Interviewer: The target is an RHS repeat protein from Alphaproteobacteria, possibly a single domain of it: MANKRITDLQAKTLPYAGGEVGVVDDGTTTYRADLRYWGLANAAMTYNPDGTMATLTKAGRTTTFTYTDGVLTGTSDGAVSRTFGYDGSGRMTSVTVS

The starting antibody Fv, numbered sequentially along each chain, is: VH: QVQLQESGPGLVAPSQSLSITCTVSGFSLTTYSINWVRQPPGKGLEWLGMIRPDGDTYYNSALKSRLSISKDNSKSQVFLKMNSLHTDDTARYYCARLFGFSLRYWGQGTTVTVSS VL: DIVLTQSPASLSASVGETVTITCRASGNIDKHLAWYQQKQGKSPQLLVYYAKKLADGVPSRFSGSGSGTQYSLKINSLQPDDFGSYYCQHYENFRWTFGGGTKLEIK

Predicted complex (target, then binder):
């Protein structure tokens, strides 16, 4: 079985039927990945008492959202966290990943 | 439900200091900013200042030298202090909570009269 | 600091009429503007935020518009309950500024 670079693979034509898989690599192991992870999977949401979204569950992964004054300041799925920075006029100026 | 309640001294002499307490319920001061606004009798609204969840404060530049805003998150209280009172400081004082960038929820206000 | 100039300072109109209140900013505020209604003896109430979005529970006869330095609040088909004062307000750099207000009297 010959090894292939990702660039050697045939491109799949749109539209996708669903159930397509991607490839991910963590520097040690190459894995098959469910493309639901990248975007169009069914989702379930919960909400805080103030009407802001509290959680989003998609593809078996739950993201939590944090807010200041009802404005989104962060997300976390347990593995990746994001912090959103704003200037004094309320424009988003940064996303910090950790 | 979101509630804000101001409590102040009512009558204060000129040159003295004003202290007003805003007691809140239905939300946390660790996630919401509180603004102070006043309204002299028969006149318009004047923004005084704000305290953010992290404790940073911002003030009306014309009044900054006389104002101090602080809070106690565990007691759900925000404090407005104003020094060196003048009769022109006679007003109804409100605290209000932001949602987004707008003052969505307001207390009933408390009237402070500065008079000899 | 940004200065907000409201006009008119006062106006009278009959029930059923349409009125427009304007708010001009001394510099571009990029729709970071809200409108408040204050009935006599009451606390202000948010009507419009981000120039044109209605707050929950506000009747659709209220509408906000504008961009840049020019903003308006329109009240269609005035009702007796619309009597009171109206304030525009902007925010920038963690500062909030109110316009001078417009007193609306219903005849």
């Amino acid at each position: 079985m010959a090894n292939k670079r990702i660039t050697d693979l045939q491109a799949k034509t749109l539209p996708y039927a669903g159930g397509e898989v991607g490839v991910v690599d963590d520097g040690t192991t190459t894995y098959r990945a469910d493309l639901r992870y990248w975007g169009l999977a069914n989702a379930a949401m919960t909400y805080n008492p103030d009407g802001t979204m509290a959680t989003l569950t998609k593809a078996g992964r739950t993201t939590t959202f944090t807010y200041t004054d009802g404005v989104l300041t962060g997300t976390s799925d347990g593995a990746v966290s994001r912090t959103f920075g704003y200037d004094g006029s309320g424009r988003m100026t940064s996303v910090t990943v950790s | 439900q979101v509630q804000l309640q101001e409590s102040g001294p009512g009558l204060v002499a000129p040159s003295q200091s004003l202290s007003i307490t805003c007691t809140v319920s239905g939300f946390s001061l660790t996630t919401y900013s509180i603004n102070w606004v006043r309204q002299p009798p028969g006149k318009g609204l004047e923004w005084l200042g704000m305290i953010r969840p992290d404790g940073d404060t911002y003030y009306n530049s014309a009044l900054k030298s006389r104002l101090s805003i602080s809070k106690d998150n565990s007691k759900s209280q925000v404090f407005l202090k104003m020094n060196s009172l003048h009769t022109d400081d006679t007003a109804r004082y409100y605290c209000a909570r932001l949602f987004g960038f707008s003052l969505r929820y307001w207390g009933q206000g408390t009237t402070v009269t500065v008079s000899s | 600091d940004i200065v907000l100039t409201q006009s008119p300072a006062s106006l009278s109109a009959s029930v059923g009429e349409t009125v427009t209140i304007t708010c001009r900013a001394s510099g571009n505020i990029d729709k970071h503007l809200a409108w408040y209604q204050q009935k006599q003896g009451k606390s202000p109430q948010l009507l419009v935020y981000y120039a044109k979005k209605l707050a929950d529970g506000v009747p659709s006869r209220f509408s906000g518009s504008g961009s840049g330095t020019q903003y308006s609040l329109k009240i269609n088909s005035l009702q007796p309950d619309d009597f009171g004062s109206y304030y525009c307000q902007h925010y920038e750099n963690f500062r909030w500024t109110f316009g001078g207000g417009t007193k609306l009297e219903i005849k």

Designer: Every structure here, and every verdict on whether binding rises, falls or holds, is computed rather than measured.

Interviewer: What happens with heavy-chain Thr31→His + Tyr32→Gly + Ser33→His, plus light-chain Glu92→Thr?

Designer: This variant is expected to be a much weaker binder, and it has no reliable pose. In the starting design, the three heavy-chain residues, all in CDR-H1, gather around target Asp69. Thr31 and Ser33 hydrogen-bond to it, while Tyr32 rests against it and bonds to target Asp50. Removing that ring and crowding Asp69 with histidines probably disrupts the site, though no single mutation can be blamed.

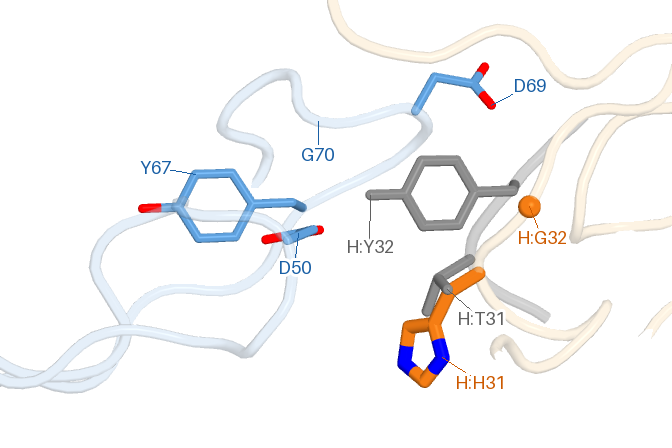
Heavy-chain Thr31→His and Tyr32→Gly are overlaid on the earlier pose near target Asp50 and Asp69, with old side chains gray, new ones orange and target residues blue. Only one of the repeated predictions is pictured each time, with dashes for its possible hydrogen bonds; the text goes by what most predictions agree on, which may be fewer bonds.

Interviewer: How about heavy-chain Phe99→Tyr + Gly100→Tyr, plus light-chain Phe94→His?

Designer: The predicted effect is negative, again without a trustworthy pose. In CDR-H3, Phe99 lies against target Asp50, Thr52 and Gly70, and the Gly100 backbone bonds to that of target Asp69. Light-chain Phe94 covers target Gly88. All three replacements add polar groups at close contacts, which may be hard to accommodate together.

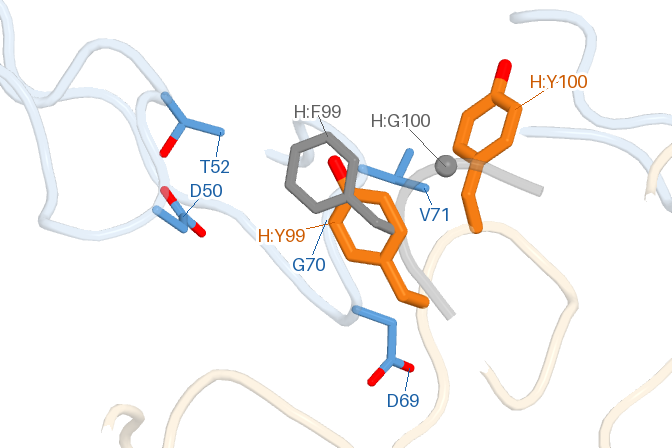
Heavy-chain Phe99→Tyr and Gly100→Tyr are shown with target Asp50, Thr52, Asp69 and Gly70.

Interviewer: And light-chain Phe94→Ser alone?

Designer: It is expected to be a weaker binder than the starting design. Glycine has no side chain, so target Gly88 offers bare backbone for a flat ring to lie on. Serine, apparently too small to cover it, makes no lasting contact from this CDR-L3 position. Heavy-chain Phe99 also loses touch with target Thr52.

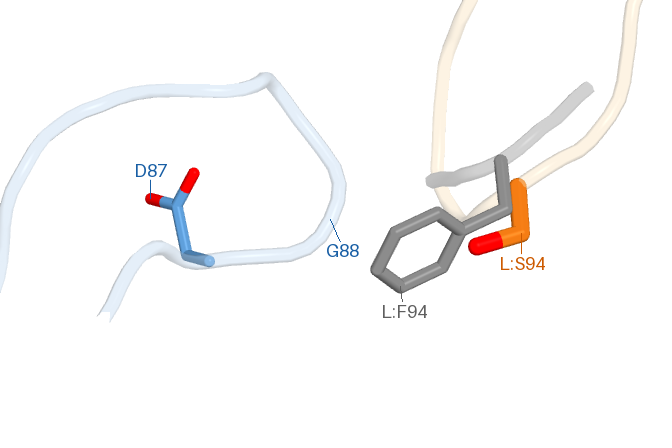
Light-chain Phe94→Ser is shown beside target Asp87 and Gly88.

Interviewer: What does heavy-chain Phe101→Tyr do?

Designer: Its predicted effect is positive, and this variant becomes the running best. The CDR-H3 ring still sits against target Val71 and Gly90, and the added hydroxyl can reach the Gly90 backbone, where a new hydrogen bond appears. Gaining a polar contact while keeping the packing is the likely benefit.

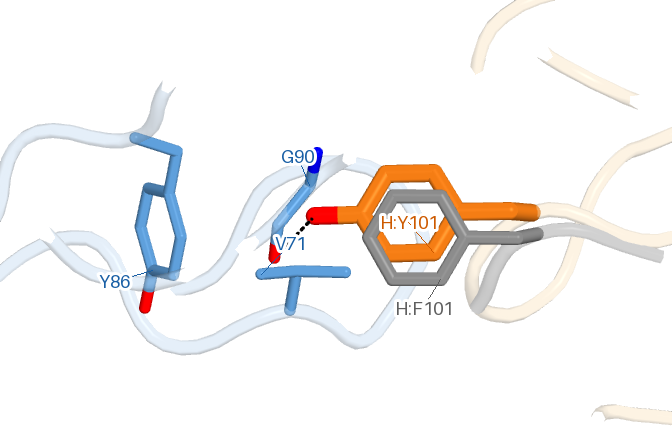
Heavy-chain Phe101→Tyr is shown with target Val71, Tyr86 and Gly90.

Interviewer: With Tyr101 in place, what about heavy-chain Thr31→Pro + Tyr32→Arg + Pro53→His?

Designer: Expect a far weaker binder, with no dependable pose predicted. Proline restricts the backbone at position 31, which bonds to target Asp69. Arginine might seem suited to target Asp50 and Asp69, but it replaces a ring that fits against both. Pro53, in CDR-H2, had been resting on target Thr68. Any of these changes could be responsible.

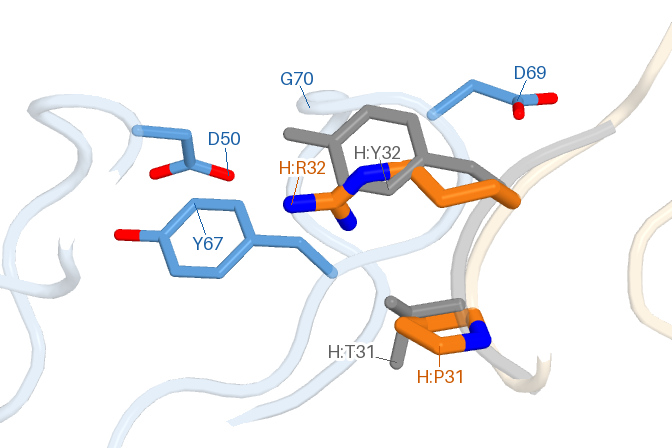
Heavy-chain Tyr32→Arg and Thr31→Pro are overlaid on the earlier pose near target Asp50 and Asp69.

Interviewer: How does heavy-chain Thr31→Asp, plus light-chain Lys31→Asp + His32→Arg, fare?

Designer: This is expected to be a stronger binder, so all three mutations join the running best. Heavy-chain Asp31 keeps the backbone bond to target Asp69, and light-chain position 31 has no stable contact before or after. In CDR-L1, Arg32 lies against target Ser89 and bonds to its backbone, as histidine did, despite bringing a positive charge near target Arg91. Light-chain Asn93 gains a backbone hydrogen bond to Ser89. That may help, but the credit cannot be divided among the mutations.

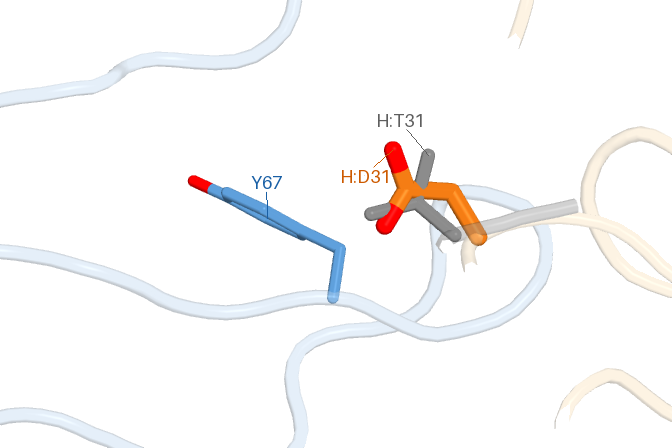
Heavy-chain Thr31→Asp is shown near target Tyr67.

Interviewer: What comes of light-chain Tyr91→Ser?

Designer: The predicted effect is strongly negative. This CDR-L3 tyrosine presses against target Ser89, and serine holds no contact in its place. Light-chain Glu92 picks up a hydrogen bond to Ser89, but in these surroundings that seems a poor exchange for the ring.

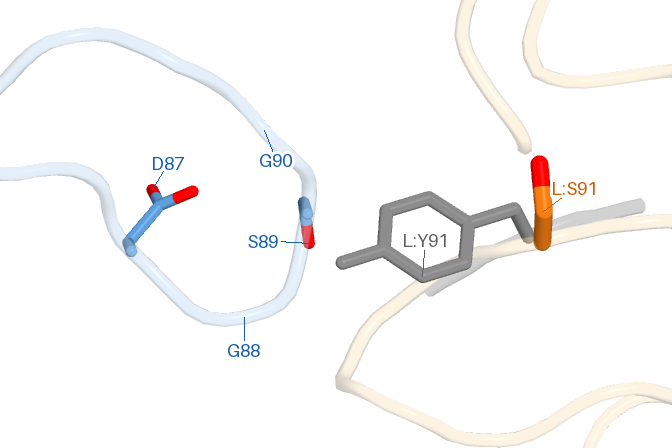
Light-chain Tyr91→Ser is shown with target Asp87, Gly88, Ser89 and Gly90.

Interviewer: Take heavy-chain Tyr32→His + Phe99→His, plus light-chain Arg32→Gln + Asn93→Leu.

Designer: That variant is expected to be a much weaker binder, and its placement is uncertain. The two heavy-chain rings that meet target Asp50 become smaller histidines. Meanwhile, the mutated light-chain residues are those that bond to target Gly88 and Ser89. Disturbing both sides of the interface at once plausibly leaves too little to hold the pose.

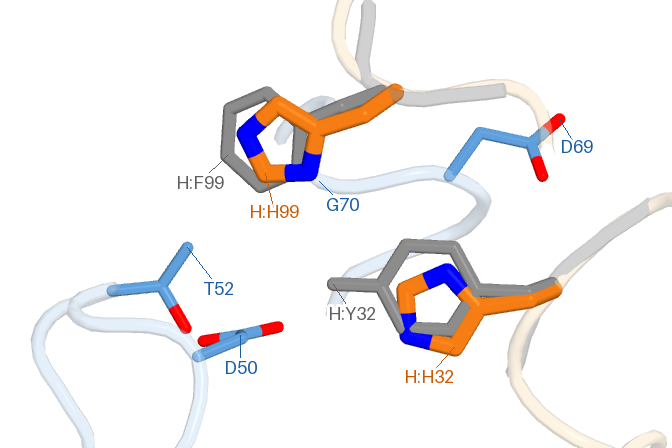
Heavy-chain Phe99→His and Tyr32→His are overlaid on the earlier pose near target Asp50, Thr52, Asp69 and Gly70.

Interviewer: What about light-chain Phe94→Leu?

Designer: Here the predicted effect is negative. In the running best, Phe94 both covers target Gly88 and forms a backbone hydrogen bond with it. Leucine only grazes Gly88, and the bond from light-chain Asn93 to target Ser89 disappears too. Together with the serine result, this suggests that the position needs a flat ring, and that hydrophobicity alone is insufficient.

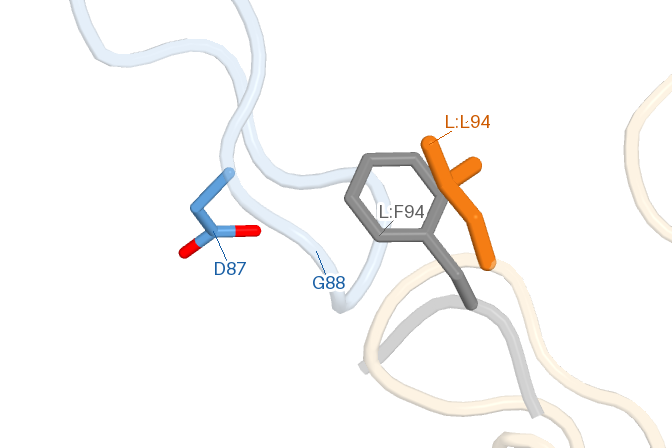
Light-chain Phe94→Leu is shown beside target Asp87 and Gly88.

Interviewer: And heavy-chain Gly100→Arg, plus light-chain Tyr91→Ser + Phe94→Tyr + Trp96→Tyr?

Designer: The combination is expected to be a stronger binder, and it becomes the running best. Heavy-chain Arg100 keeps the backbone bond to target Asp69, while also lying along target Gly70 and bonding to its backbone. On the light chain, Tyr94 preserves the contacts with target Gly88, Ser91 just brushes Gly88 and Ser89, and position 96 still has no persistent contact. Light-chain Glu92 gains a hydrogen bond to target Ser89 and a salt bridge with target Arg91.

Tyr91→Ser is strongly unfavorable in the predictions when made alone, so its effect may depend on its neighbors, or the other mutations may outweigh it. None of those is isolated.

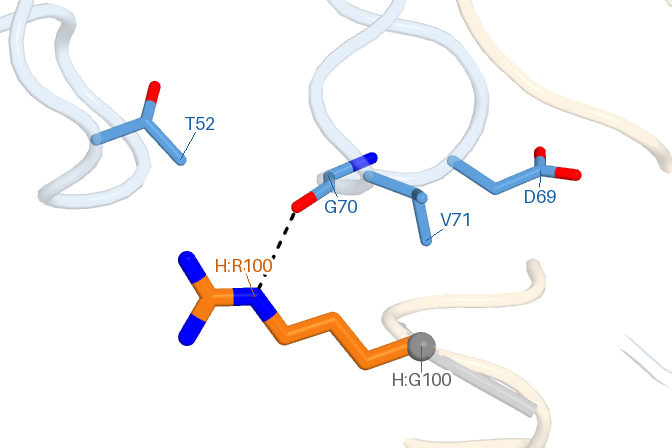
Heavy-chain Gly100→Arg is shown with target Thr52, Asp69, Gly70 and Val71.

Interviewer: From there, what does heavy-chain Arg104→Asp change?

Designer: The predicted effect is about neutral, and the running best stays as it is. Neither residue engages the target from this CDR-H3 position, which may be why reversing the charge matters so little. Heavy-chain Tyr32 and Arg100 do lose their packing against target Asp69 and Gly70, respectively, without an evident cost.

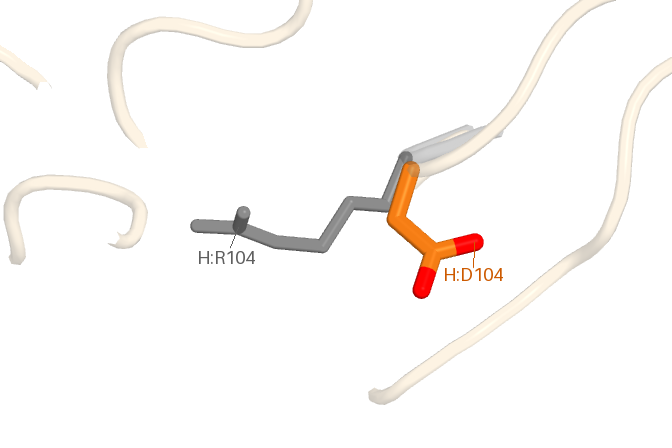
Heavy-chain Arg104→Asp is shown with no target residue near enough to draw.

Interviewer: How about heavy-chain Asp31→Thr + Leu98→Ile, plus light-chain Ser91→His + Asn93→Trp?

Designer: A far weaker binder is expected, and no convincing pose emerges. Threonine simply restores the starting residue. Isoleucine changes the shape of a CDR-H3 side chain touching target Asp69. The light chain acquires two rings beside target Gly88 and Ser89, where Asn93 had made backbone bonds. Crowding there is one possible cause.

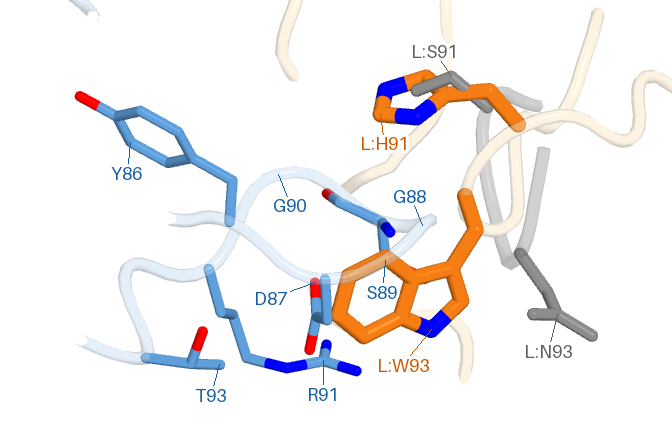
Light-chain Asn93→Trp and Ser91→His are overlaid on the earlier pose near target Gly88, Ser89 and Arg91.

Interviewer: What happens with heavy-chain Asp31→Asn + Tyr32→Ser, plus light-chain Glu92→Asp?

Designer: The predicted effect is negative. Heavy-chain Asn31 retains the backbone bond, but Ser32 hardly reaches target Asp69 and loses the bond to target Asp50. Light-chain Asp92, one carbon shorter than glutamate, holds neither target Ser89 nor Arg91. Heavy-chain Pro53 also leaves target Thr68. Target Asp50 finds new partners in heavy-chain Val2 and Arg97, the latter through a salt bridge, but these apparently fail to compensate.

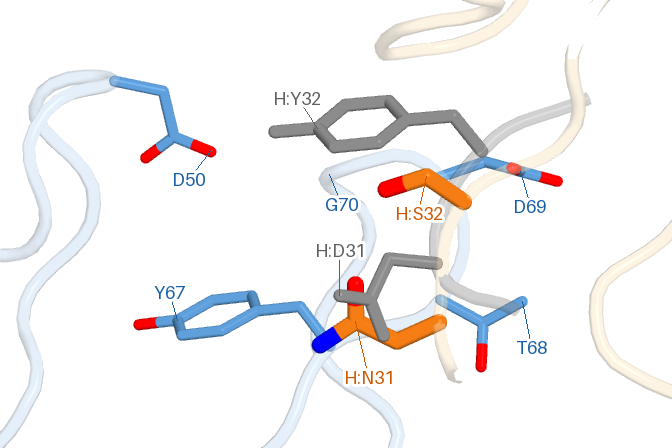
Heavy-chain Asp31→Asn and Tyr32→Ser are shown with target Asp50, Thr68 and Asp69.

Interviewer: And heavy-chain Tyr32→Asp + Pro53→Ile + Leu98→Ile, plus light-chain Ser91→Gly?

Designer: It is expected to be a much weaker binder, with no settled pose. Aspartate at heavy-chain position 32 would put a negative charge beside target Asp50 and Asp69, so repulsion is a reasonable suspect. However, the residues touching target Thr68 and Asp69 from positions 53 and 98 change as well, and glycine may loosen CDR-L3.

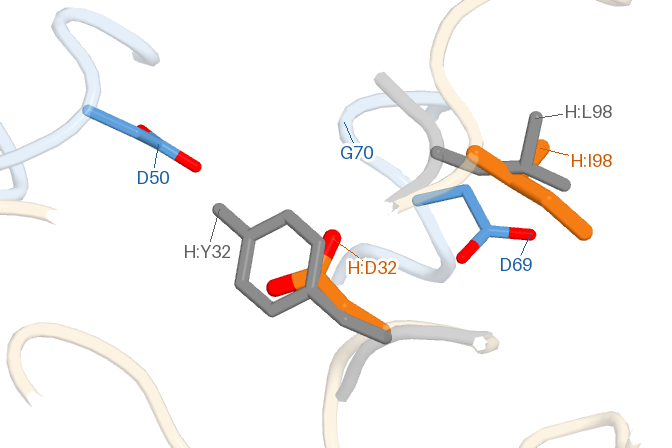
Heavy-chain Tyr32→Asp and Leu98→Ile are overlaid on the earlier pose near target Asp50, Asp69 and Gly70.

Interviewer: What of heavy-chain Leu98→Ile + Arg100→Ser, plus light-chain Asp30→Thr + Arg32→Leu?

Designer: The predicted effect is large and negative. Heavy-chain Ile98 still touches target Asp69, and Ser100 keeps its backbone bond there, but the arginine's contacts with target Gly70 are gone. Light-chain Leu32 only skims the target, losing the hydrogen bond to Ser89 and the packing against Ser89 and Arg91. Light-chain position 30 stays marginal, and the Glu92 salt bridge breaks. The two arginines seem to supply reach and hydrogen bonding that their replacements lack.

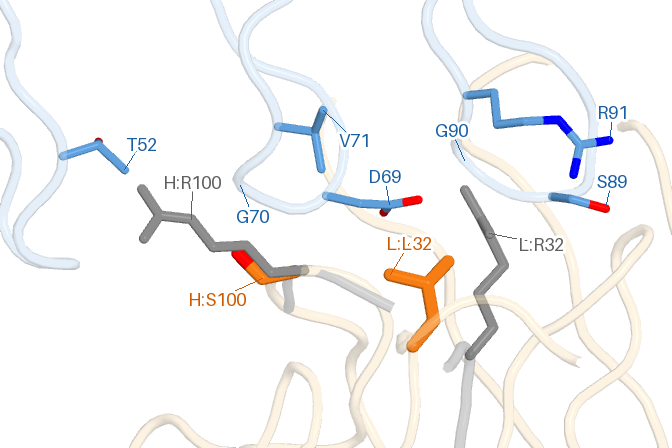
Heavy-chain Arg100→Ser and light-chain Arg32→Leu are shown with target Asp69, Gly70, Ser89 and Arg91.

Interviewer: What does light-chain Lys53→Asn do?

Designer: Predicted binding is essentially unchanged, so the mutation is not kept. This CDR-L2 position makes no regular contact with the target as either residue.

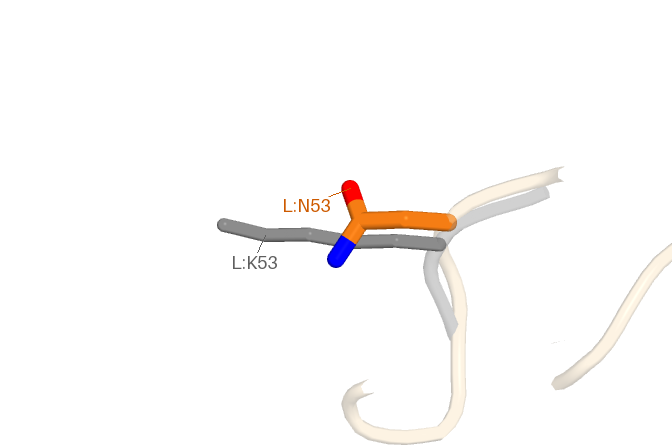
Light-chain Lys53→Asn is shown with no target residue within drawing range.

Interviewer: Which design comes out best overall?

Designer: The one carrying heavy-chain Thr31→Asp + Gly100→Arg + Phe101→Tyr and light-chain Lys31→Asp + His32→Arg + Tyr91→Ser + Phe94→Tyr + Trp96→Tyr. It is expected to be a much stronger binder than the starting design, though the modelled interface is only moderately confident.

Its sequence is: VH: QVQLQESGPGLVAPSQSLSITCTVSGFSLTDYSINWVRQPPGKGLEWLGMIRPDGDTYYNSALKSRLSISKDNSKSQVFLKMNSLHTDDTARYYCARLFRYSLRYWGQGTTVTVSS VL: DIVLTQSPASLSASVGETVTITCRASGNIDDRLAWYQQKQGKSPQLLVYYAKKLADGVPSRFSGSGSGTQYSLKINSLQPDDFGSYYCQHSENYRYTFGGGTKLEIK

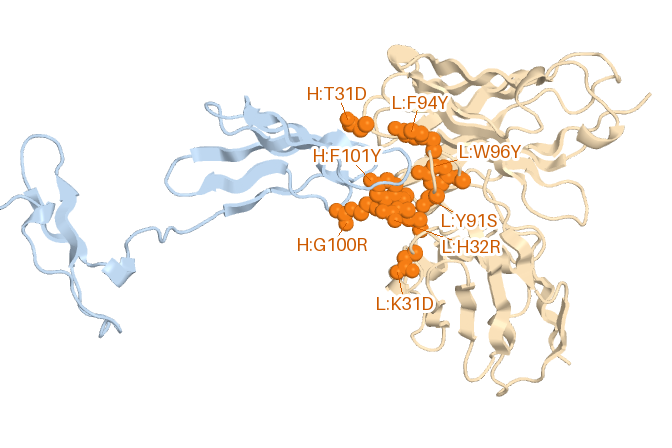
The whole final complex is shown with the target pale blue, the binder pale orange and side chains that differ from the start as orange spheres.

Interviewer: So what does this target want from a binder?

Designer: The predictions favor gripping two target loops, largely by their backbone. Around target Asp69 and Gly70, the heavy chain supplies backbone bonds from positions 31 and 100, a small hydrogen-bonding Ser33, a salt bridge from Arg52 and a long side chain in Arg100. Tyr32 and Phe99 extend aromatic contact to target Asp50, while Pro53 and Leu98 fill in against target Thr68 and Asp69. Tyrosine is preferred at heavy-chain 101, against target Val71 and Gly90, although its extra hydrogen bond is not seen in the final model.

Along target Gly88 to Arg91, the predictions favor a light chain with an aromatic ring at 94, backbone bonds from Asn93, a hydrogen-bond donor such as arginine at 32, and a glutamate at 92 long enough to reach target Arg91.

They disfavor non-aromatic replacements at light-chain 94 and shrinking light-chain Tyr91 on its own. Every variant replacing heavy-chain Tyr32 or Phe99, or removing the light-chain arginine at 32, is also predicted to be weaker, though always alongside other mutations. Changing charge away from the contacts, at heavy-chain 104 or light-chain 53, offers no predicted gain.